# Substitutions in a minibinder against molybdenum cofactor guanylyltransferase

The target was molybdenum cofactor guanylyltransferase from Gammaproteobacteria.

Target sequence: MLKVTAVILAGGQSSRMGHDKGLMELQGKPLINHVAQALQKTDELLVNSENLEYAALGFTLIEDLNTPDVPAQSGPLLGVFSGLKQAENDWVLFSPCDTPLIPNDYATRMSQFASDRLTKACVAYDGDRQQNLHVLLHKSLADSLQMYLLSGRRKTYEWLASVAVDRVDFSAEAKLFRNINTPMDLQLLSNELSTKQ

Starting binder sequence: IKKYNKAEEEMFAKIVALTQVQVHLWKKTKSPGVAAQAKKFGKRLVKLNIDVKKKGLTEAMAKRYEKIEKETNDFIADNGLEEVLAQ

Computed backbone of the complex, before any changes:
Amino acid sequence: MLKVTAVILAGGQSSRMGHDKGLMELQGKPLINHVAQALQKTDELLVNSENLEYAALGFTLIEDLNTPDVPAQSGPLLGVFSGLKQAENDWVLFSPCDTPLIPNDYATRMSQFASDRLTKACVAYDGDRQQNLHVLLHKSLADSLQMYLLSGRRKTYEWLASVAVDRVDFSAEAKLFRNINTPMDLQLLSNELSTKQ
Amino acid sequence: IKKYNKAEEEMFAKIVALTQVQVHLWKKTKSPGVAAQAKKFGKRLVKLNIDVKKKGLTEAMAKRYEKIEKETNDFIADNGLEEVLAQ
């Protein structure tokens, strides 16, 4: 059984006070709390953000590391690198803050797959697209990621390919990886959940 | 499931509560100087929380919390922010 640190990616310009997607509410609960609930069976939970409102909700925050020659706005891979370096456990599971429906067994399926396949990197595949920020990585990949970022490149799919990431099949649950980007997305999802109850 | 001792759990609760004060001041004030200082106190609390979780609670860390709490209370009093907190 792998010991896993979960890191919720909630950084970037939209994470500033007043405009942070992870704080939008679905059924009276912030999106990040929905994601955190799906990750609660991991051994550590961190939120990558500089927004203190997440700390006021009780989350442990980590900020992006100051990496020489890597600009502060280097996209989500800087958050991934920062998570790999700051996690207490060797295995680090990433999720964006704006996917409130990720499966309750997401962490278990990712860690079991990595254990069975002896891989250092696995990513959720929804049957159509690779969900590049729903990824389990061994901490030893941090040096490779740092070198990639220092080269000036920022493409998540490209780096994941370079470390031979394996796909974990979630095609039966594809709709559970929906991002919530707009108030309309939120309203539509809220309506769907209300009619199921 | 992570297990912390009782003193560490109490410290986490104190840090969250004082962070809530800093976020409230930050969001409710119209003064950029007050908002900036509240944010600085909040960042110090975040760092303290990380240190306690990774290293366990030490006497030095408890003193760091007490200093931030005192500075926060002084800041509230010096800037007349009691009304902001009552909102």
């Amino acid at each position: 059984m792998l010991k896993v640190t979960a890191v919720i990616l909630a950084g970037g310009q939209s994470s500033r006070m007043g405009h942070d997607k992870g704080l939008m509410e679905l059924q009276g609960k912030p999106l990040i709390n929905h994601v955190a609930q799906a990750l609660q069976k991991t051994d550590e939970l961190l939120v990558n953000s500089e927004n203190l409102e997440y700390a006021a909700l009780g989350f442990t925050l980590i900020e992006d590391l100051n990496t020489p020659d890597v600009p502060a706005q280097s996209g989500p891979l800087l958050g991934v690198f920062s998570g790999l370096k700051q996690a207490e456990n060797d295995w680090v599971l990433f999720s964006p803050c704006d996917t409130p429906l990720i499966p309750n067994d997401y962490a278990t399926r990712m860690s079991q797959f990595a254990s069975d396949r002896l891989t250092k990197a696995c990513v959720a595949y929804d049957g159509d697209r690779q969900q590049n920020l729903h990824v389990l990585l061994h901490k030893s990949l941090a040096d490779s990621l740092q070198m990639y970022l220092l080269s000036g490149r920022r493409k998540t799919y490209e780096w994941l390919a370079s470390v031979a990431v394996d796909r974990v099949d979630f095609s039966a649950e594809a709709k559970l990886f929906r991002n919530i980007n707009t108030p309309m997305d939120l309203q539509l999802l809220s309506n769907e959940l209300s009619t199921k109850q | 499931i992570k297990k912390y001792n009782k003193a560490e759990e109490e410290m986490f609760a104190k840090i969250v509560a004082l962070t809530q004060v800093q976020v409230h001041l930050w969001k409710k004030t119209k003064s950029p100087g007050v908002a900036a200082q509240a944010k600085k106190f909040g960042k110090r609390l975040v760092k303290l929380n990380i240190d306690v979780k990774k290293k366990g609670l030490t006497e030095a860390m408890a003193k760091r919390y007490e200093k931030i709490e005192k500075e926060t209370n002084d800041f509230i009093a010096d800037n007349g922010l009691e009304e902001v907190l009552a909102q």

All structures and effects on binding were computed, and none was tested experimentally.

## 1. Gln20Phe + Ile50Ala

In the starting binder, the first template, Gln20 of helix 1 lay against target Ala56 and hydrogen-bonded to its backbone, while Ile50 of helix 2 grazed target Thr60 and Leu61. Gln20Phe + Ile50Ala was predicted to make the binder bind worse and was discarded. Phe20 met Ala56 without the hydrogen bond, Ala50 had no consistent partner, and binder Val23 lost Ala56. Either the bulky ring or the shortened side chain could have been responsible.

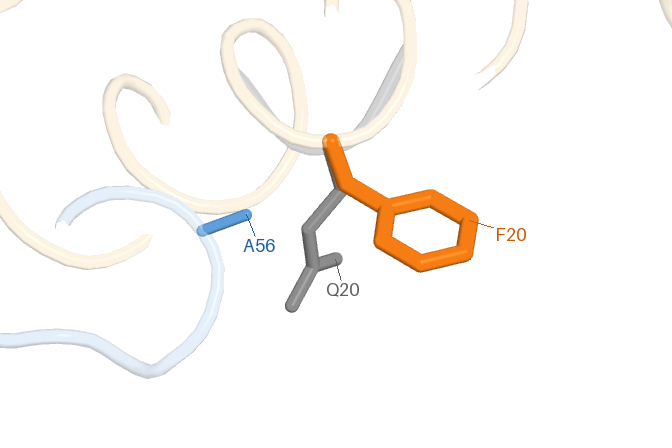
Gln20Phe beside target Ala56, with the old side chain gray, the new one orange and target residues blue. Each close-up shows one of several predicted models, with close polar atoms joined by dashes; a bond that most other predictions lack is treated as absent in the text.

## 2. Ile1Met + Val16Leu

Binder Ile1, in the N-terminal loop, brushed target Asp43, and Val16 of helix 1 rested on target Gly58. With Ile1Met + Val16Leu in the sequence, predicted affinity was higher, and this variant became the template. Met1 settled against Asp43, and Leu16 shifted to target Ala56, which binder Thr19 left. Binder Lys43 gained a salt bridge to target Glu63. Longer side chains may have improved the fit, but neither substitution was tested alone.

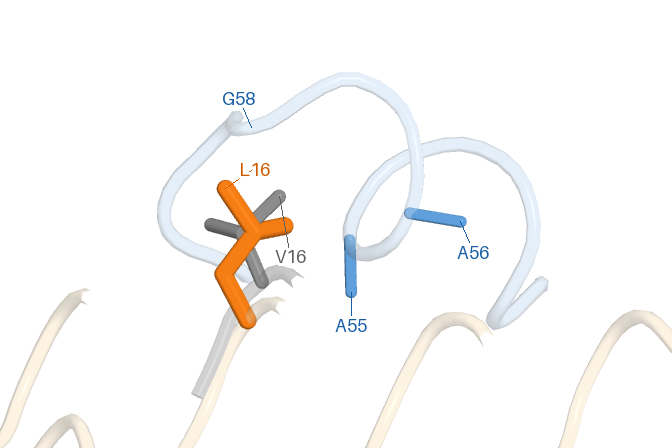
Val16Leu with target Ala55, Ala56 and Gly58.

## 3. Lys54Arg

Binder Lys54, in helix 2, contacted target Gln86 and hydrogen-bonded to its backbone. Swapped into the template, Lys54Arg boosted predicted binding and was carried forward. Arg54 kept the hydrogen bond, formed salt bridges with target Glu44 and Glu88, and lay against Glu88; binder Trp26 also gained contact with target Met17. The broad guanidinium group probably suited this acidic site because it can engage several acceptors at once.

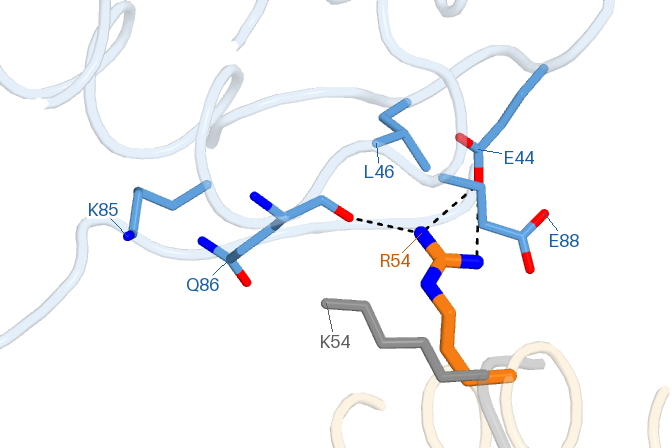
Lys54Arg with target Glu44, Leu46, Lys85, Gln86 and Glu88.

## 4. Trp26Phe + Gly42Tyr

Binder Trp26, in helix 1, covered target Met17, Leu52 and Glu53, while Gly42 of helix 2 only skimmed Leu52. Following Trp26Phe + Gly42Tyr, computed affinity decreased sharply relative to the template, which was retained. The complex could not be modeled reliably, so no contacts explained the loss. A tyrosine in place of glycine may have crowded Leu52, although its effect was not isolated.

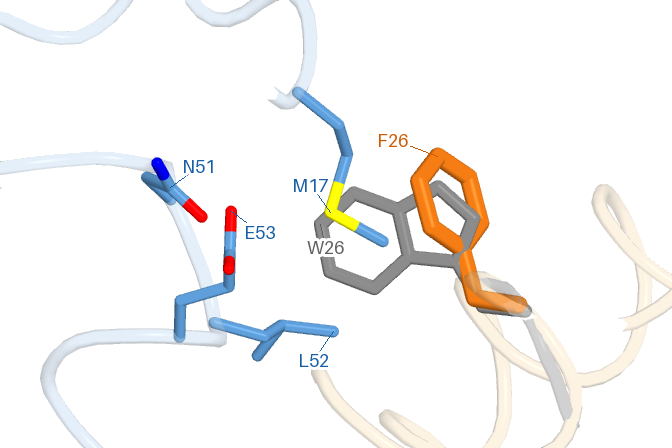
Trp26Phe, superimposed on the template's pose, with target Met17, Asn51, Leu52 and Glu53.

## 5. Lys2Ile + Lys43Arg

Binder Lys2, in the N-terminal loop, formed a salt bridge with target Glu88, and Lys43 of helix 2 lightly touched target Leu52 and Glu63. Following Lys2Ile + Lys43Arg, the modeled complex was about equally stable, and the template stood. Ile2 made no lasting contact, Arg43 remained peripheral, and binder Trp26 lost target Met17. The Lys2 salt bridge appeared dispensable here, perhaps because binder Arg54 also engaged Glu88.

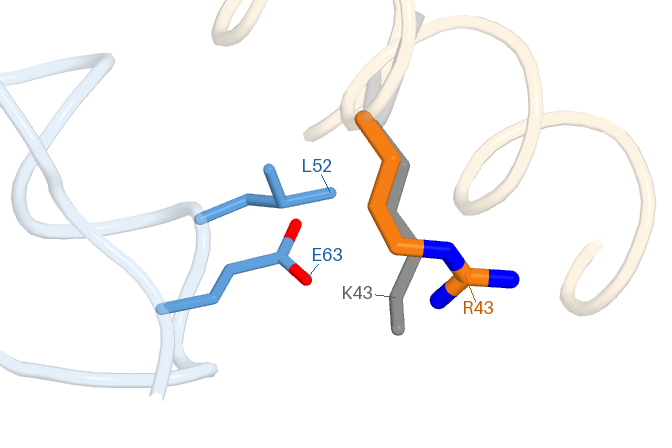
Lys43Arg near target Leu52 and Glu63.

## 6. Ile50Met + Arg54Leu

Binder Ile50 grazed target Thr60, Leu61 and Ile62, while Arg54 engaged target Glu44, Gln86 and Glu88. Once Ile50Met + Arg54Leu was introduced, the predicted interaction weakened greatly, and the variant was dropped. Met50 fitted against Ile62, but Leu54 had no stable partner, and binder Trp26 lost target Met17 and Leu52. The likeliest cause was that a leucine side chain can supply neither salt bridges nor hydrogen bonds, though Met50 may have contributed.

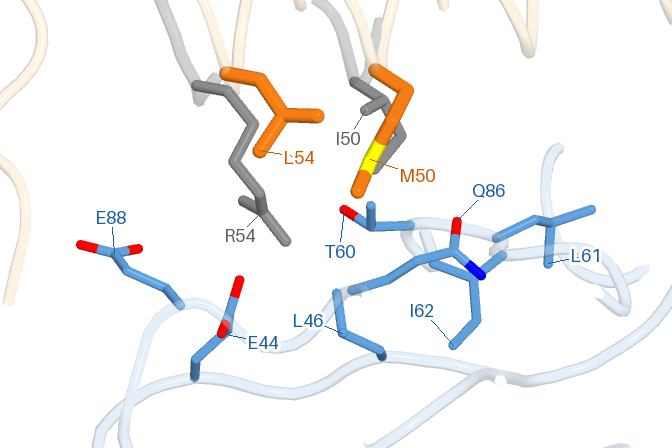
Ile50Met + Arg54Leu with target Glu44, Leu46, Thr60, Leu61, Ile62, Gln86 and Glu88.

## 7. Val23Arg + Gly42Ile

Binder Val23, in helix 1, sat against target Leu52, Glu53 and Ala56, with binder Gly42 at the edge of Leu52. Val23Arg + Gly42Ile was predicted to worsen binding and was not kept. Arg23 formed a salt bridge with Glu53 and retained Ala56 but left Leu52, which Ile42 now contacted. Binder Leu16, Thr19 and Lys43 gained contacts, whereas Trp26 lost target Met17. These gains did not explain the result; the larger side chains may have fitted awkwardly around Leu52.

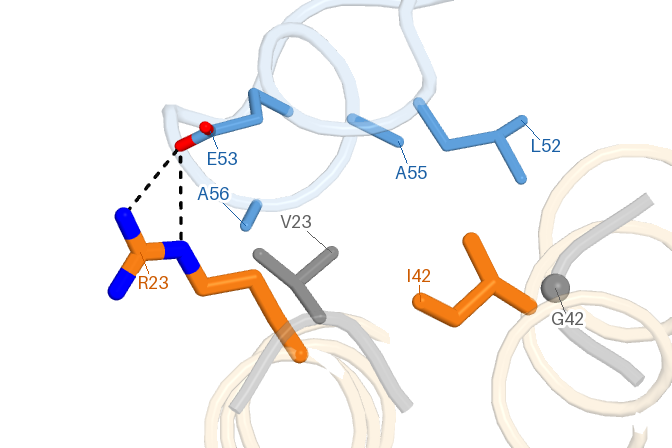
Val23Arg + Gly42Ile with target Leu52, Glu53, Ala55 and Ala56.

## 8. Val23His + Val46Phe

Binder Val23 contacted the target helix bearing Leu52, Glu53 and Ala56, and Val46 of helix 2 rested on target Leu61. With Val23His + Val46Phe in the sequence, expected affinity was much lower, so the template was unchanged. No dependable binding arrangement emerged from which to read contacts. Both valines plausibly occupied spaces too tight for rings, but either substitution might have caused the loss.

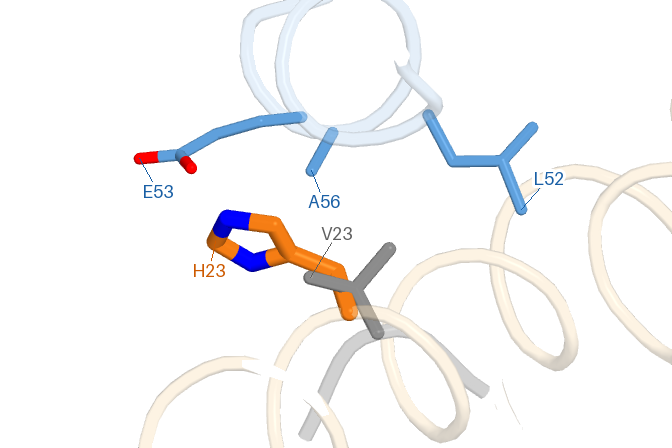
Val23His with target Leu52, Glu53 and Ala56.

## 9. Leu16Val + Gly42Ala

Binder Leu16 lay on target Ala56, and Gly42 brushed target Leu52. Placed in the template, Leu16Val + Gly42Ala did not appreciably alter predicted binding and was not adopted. Val16 only skimmed target Ala55, Ala56 and Gly58, while binder Thr19 regained Ala56. Ala42 contacted Leu52 as binder Val23 left it, and Trp26 lost target Met17. These small exchanges of nonpolar contact may have offset one another.

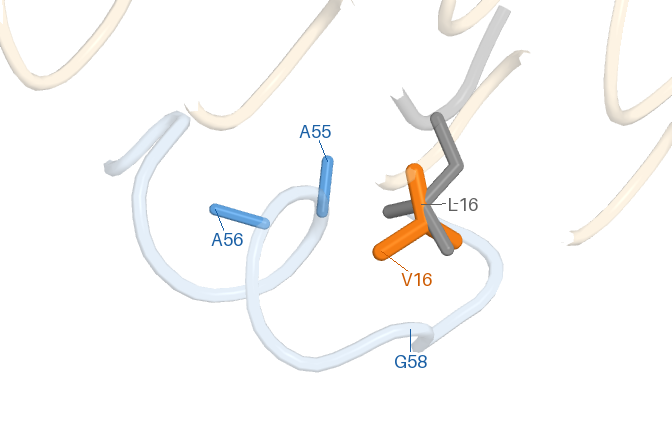
Leu16Val with target Ala55, Ala56 and Gly58.

## 10. Lys2Leu + Arg54Leu

Binder Lys2 and Arg54 both paired with target Glu88, and Arg54 also reached target Glu44 and Gln86. Relative to the template, computed affinity decreased steeply following Lys2Leu + Arg54Leu, and the variant was discarded. Leu2 had no regular contact, and Leu54 merely grazed Gln86 and Glu88. Binder Lys3 took up a salt bridge with Glu88, and Leu16 reached target Gly58. Because removing Lys2 had been tolerated in variant 5, the loss of Arg54 was the probable cause.

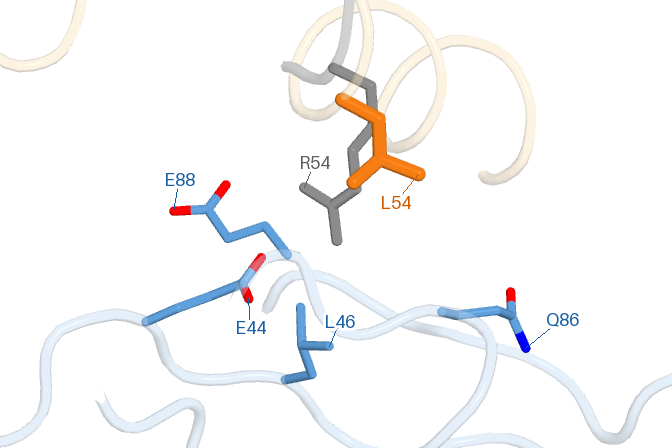
Arg54Leu with target Glu44, Leu46, Gln86 and Glu88.

## 11. Pro32Lys + Ile50Ala

Binder Pro32, in helix 2, had no persistent target contact, and Ile50 lightly touched target Thr60, Leu61 and Ile62. Following Pro32Lys + Ile50Ala, the modeled complex was less stable, and the template was kept. Neither new residue consistently reached the target. Binder Lys53 gained a hydrogen bond to Thr60, while Arg54 no longer lay against target Glu88. Together with variant 1, this suggested that Ile50 supported the interface despite its marginal contacts, although Ile50Ala was never isolated.

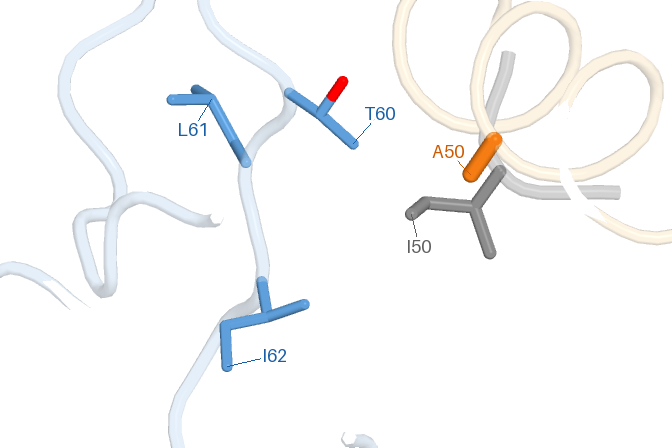
Ile50Ala opposite target Thr60, Leu61 and Ile62.

## 12. Lys53Gln

Binder Lys53, in helix 2, leaned on target Thr60. Once Lys53Gln was introduced, the predicted interaction persisted essentially unaltered, and the template kept its lysine. Gln53 hydrogen-bonded to Thr60 in place of the earlier packing. Positive charge thus seemed unnecessary opposite this neutral, polar residue.

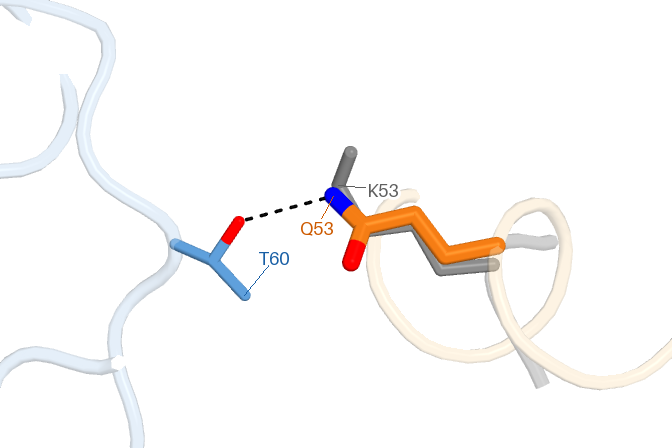
Lys53Gln beside target Thr60.

## 13. Leu16Lys + Gly42Pro

Binder Leu16 contacted target Ala56, and Gly42 bordered target Leu52. Leu16Lys + Gly42Pro was predicted to make binding far worse and was rejected. Lys16 lay along target Leu57 and Gly58, binder Pro42 and Lys43 met Leu52, and Thr19 regained Ala56. However, binder Trp26 and Lys39 lost Leu52, and Val23 lost target Glu53. Proline, which lacks a backbone amide hydrogen, may have distorted helix 2; the charge on Lys16 could also have been costly.

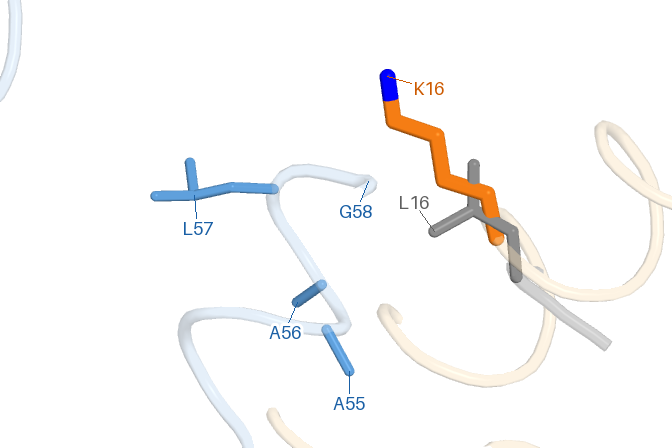
Leu16Lys with target Ala55, Ala56, Leu57 and Gly58.

## 14. Leu16Val + Trp26Ile

Binder Leu16 rested on target Ala56, and Trp26 spanned target Met17, Leu52 and Glu53. With Leu16Val + Trp26Ile in the sequence, predicted affinity was higher, and the variant became the template. Val16 made only glancing contacts, and Ile26 just reached Leu52. Binder Thr19 regained Ala56, while Lys39 lost Leu52. The sparser contacts did not account for the improvement. Leu16Val had brought no net gain in variant 9, which pointed tentatively toward Ile26, but neither substitution was isolated.

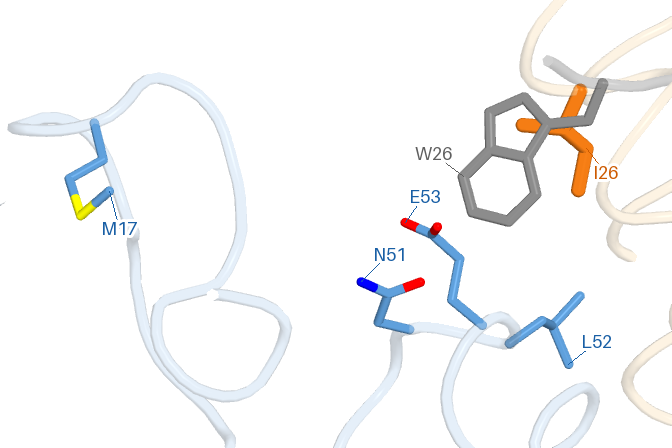
Trp26Ile with target Met17, Asn51, Leu52 and Glu53.

## 15. Gln20Ala + Lys43Arg

In the new template, binder Gln20 contacted target Ala56 and hydrogen-bonded to its backbone, and Lys43 formed a salt bridge with target Glu63. Swapped in, Gln20Ala + Lys43Arg left computed binding about the same and was not carried forward. Ala20 scarcely reached Ala56, while Arg43 preserved the salt bridge. Binder Val16 gained Ala56, and Ile50 replaced Lys53 against target Thr60. The hydrogen bond apparently contributed little, or the other changes compensated.

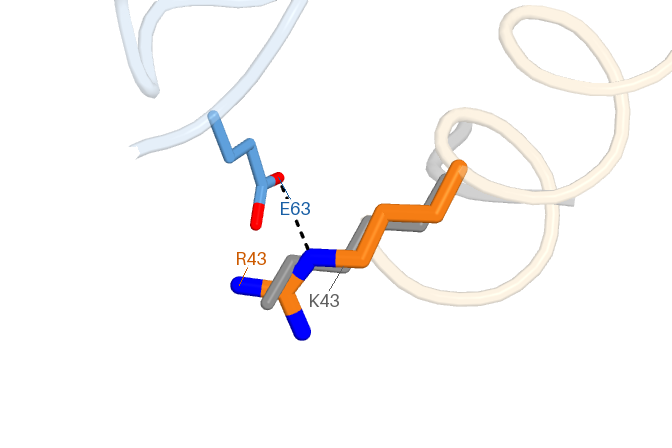
Lys43Arg beside target Glu63.

## 16. Gln20Lys

Binder Gln20, which touched target Ala56 and hydrogen-bonded to its backbone, was next replaced alone. Following Gln20Lys, predicted affinity was maintained near that of the template, which was retained. Lys20 lay against Ala56 without the hydrogen bond. Binder Met1 reached target Gln40, and Ile50 again replaced Lys53 against target Thr60. This supported the inference that the hydrogen bond was optional.

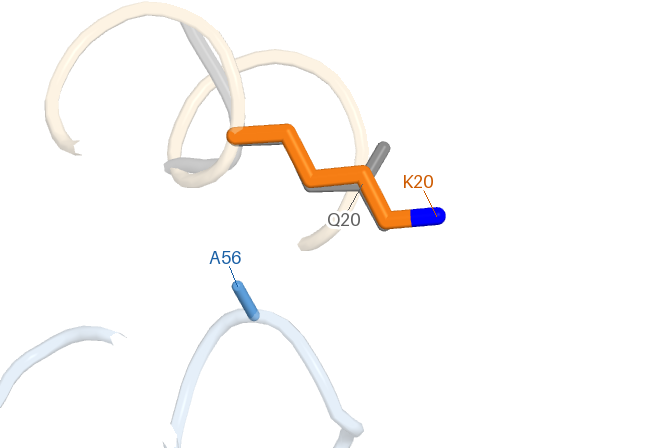
Gln20Lys beside target Ala56.

## Final design and preferences of the target

The best design was variant 14, which was predicted to bind far better than the starting binder and had a confidently modeled interface. It carried Ile1Met + Trp26Ile + Lys54Arg, position 16 having returned to valine.

Final binder sequence: MKKYNKAEEEMFAKIVALTQVQVHLIKKTKSPGVAAQAKKFGKRLVKLNIDVKRKGLTEAMAKRYEKIEKETNDFIADNGLEEVLAQ

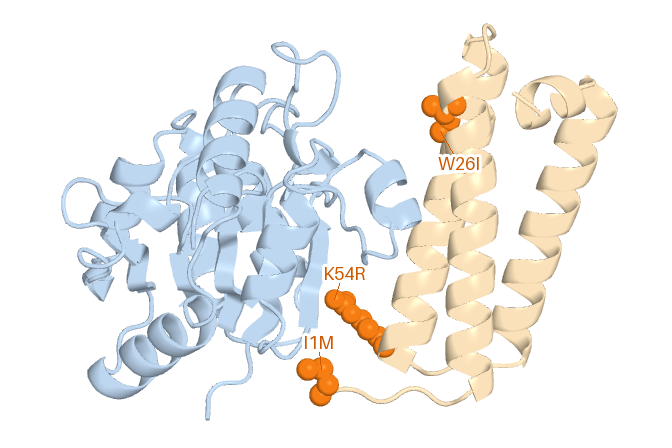
The final complex, with the target pale blue, the binder pale orange and side chains differing from the start as orange spheres.

The predictions most clearly favored arginine at binder position 54, where it engaged target Glu44, Glu88 and the Gln86 backbone. It was the only substitution to improve predicted binding on its own. They also favored compact side chains across the packed surface: binder Thr19 on target Ala55 and Ala56, Val23 on target Leu52, Glu53 and Ala56, and Val46 on target Leu61, although Thr19 was never varied. Paired substitutions suggested isoleucine at binder positions 26 and 50, valine or leucine at 16, and glycine or alanine at 42.

Binder Lys2, Lys27 and Lys43 added salt bridges to target Glu88, Glu53 and Glu63, respectively; the first appeared dispensable, the second was untested, and arginine could supply the third. Binder position 20 accepted glutamine, alanine or lysine, and position 53 accepted lysine or glutamine.

The predictions disfavored variants with leucine at binder position 54, alanine at 50, bulky residues at 23, 42 or 46, or proline at 42, each of which was tested only alongside another substitution. Overall, they favored a compact, largely nonpolar face along the target helix and adjoining loop, anchored by an arginine at the neighboring pair of glutamates.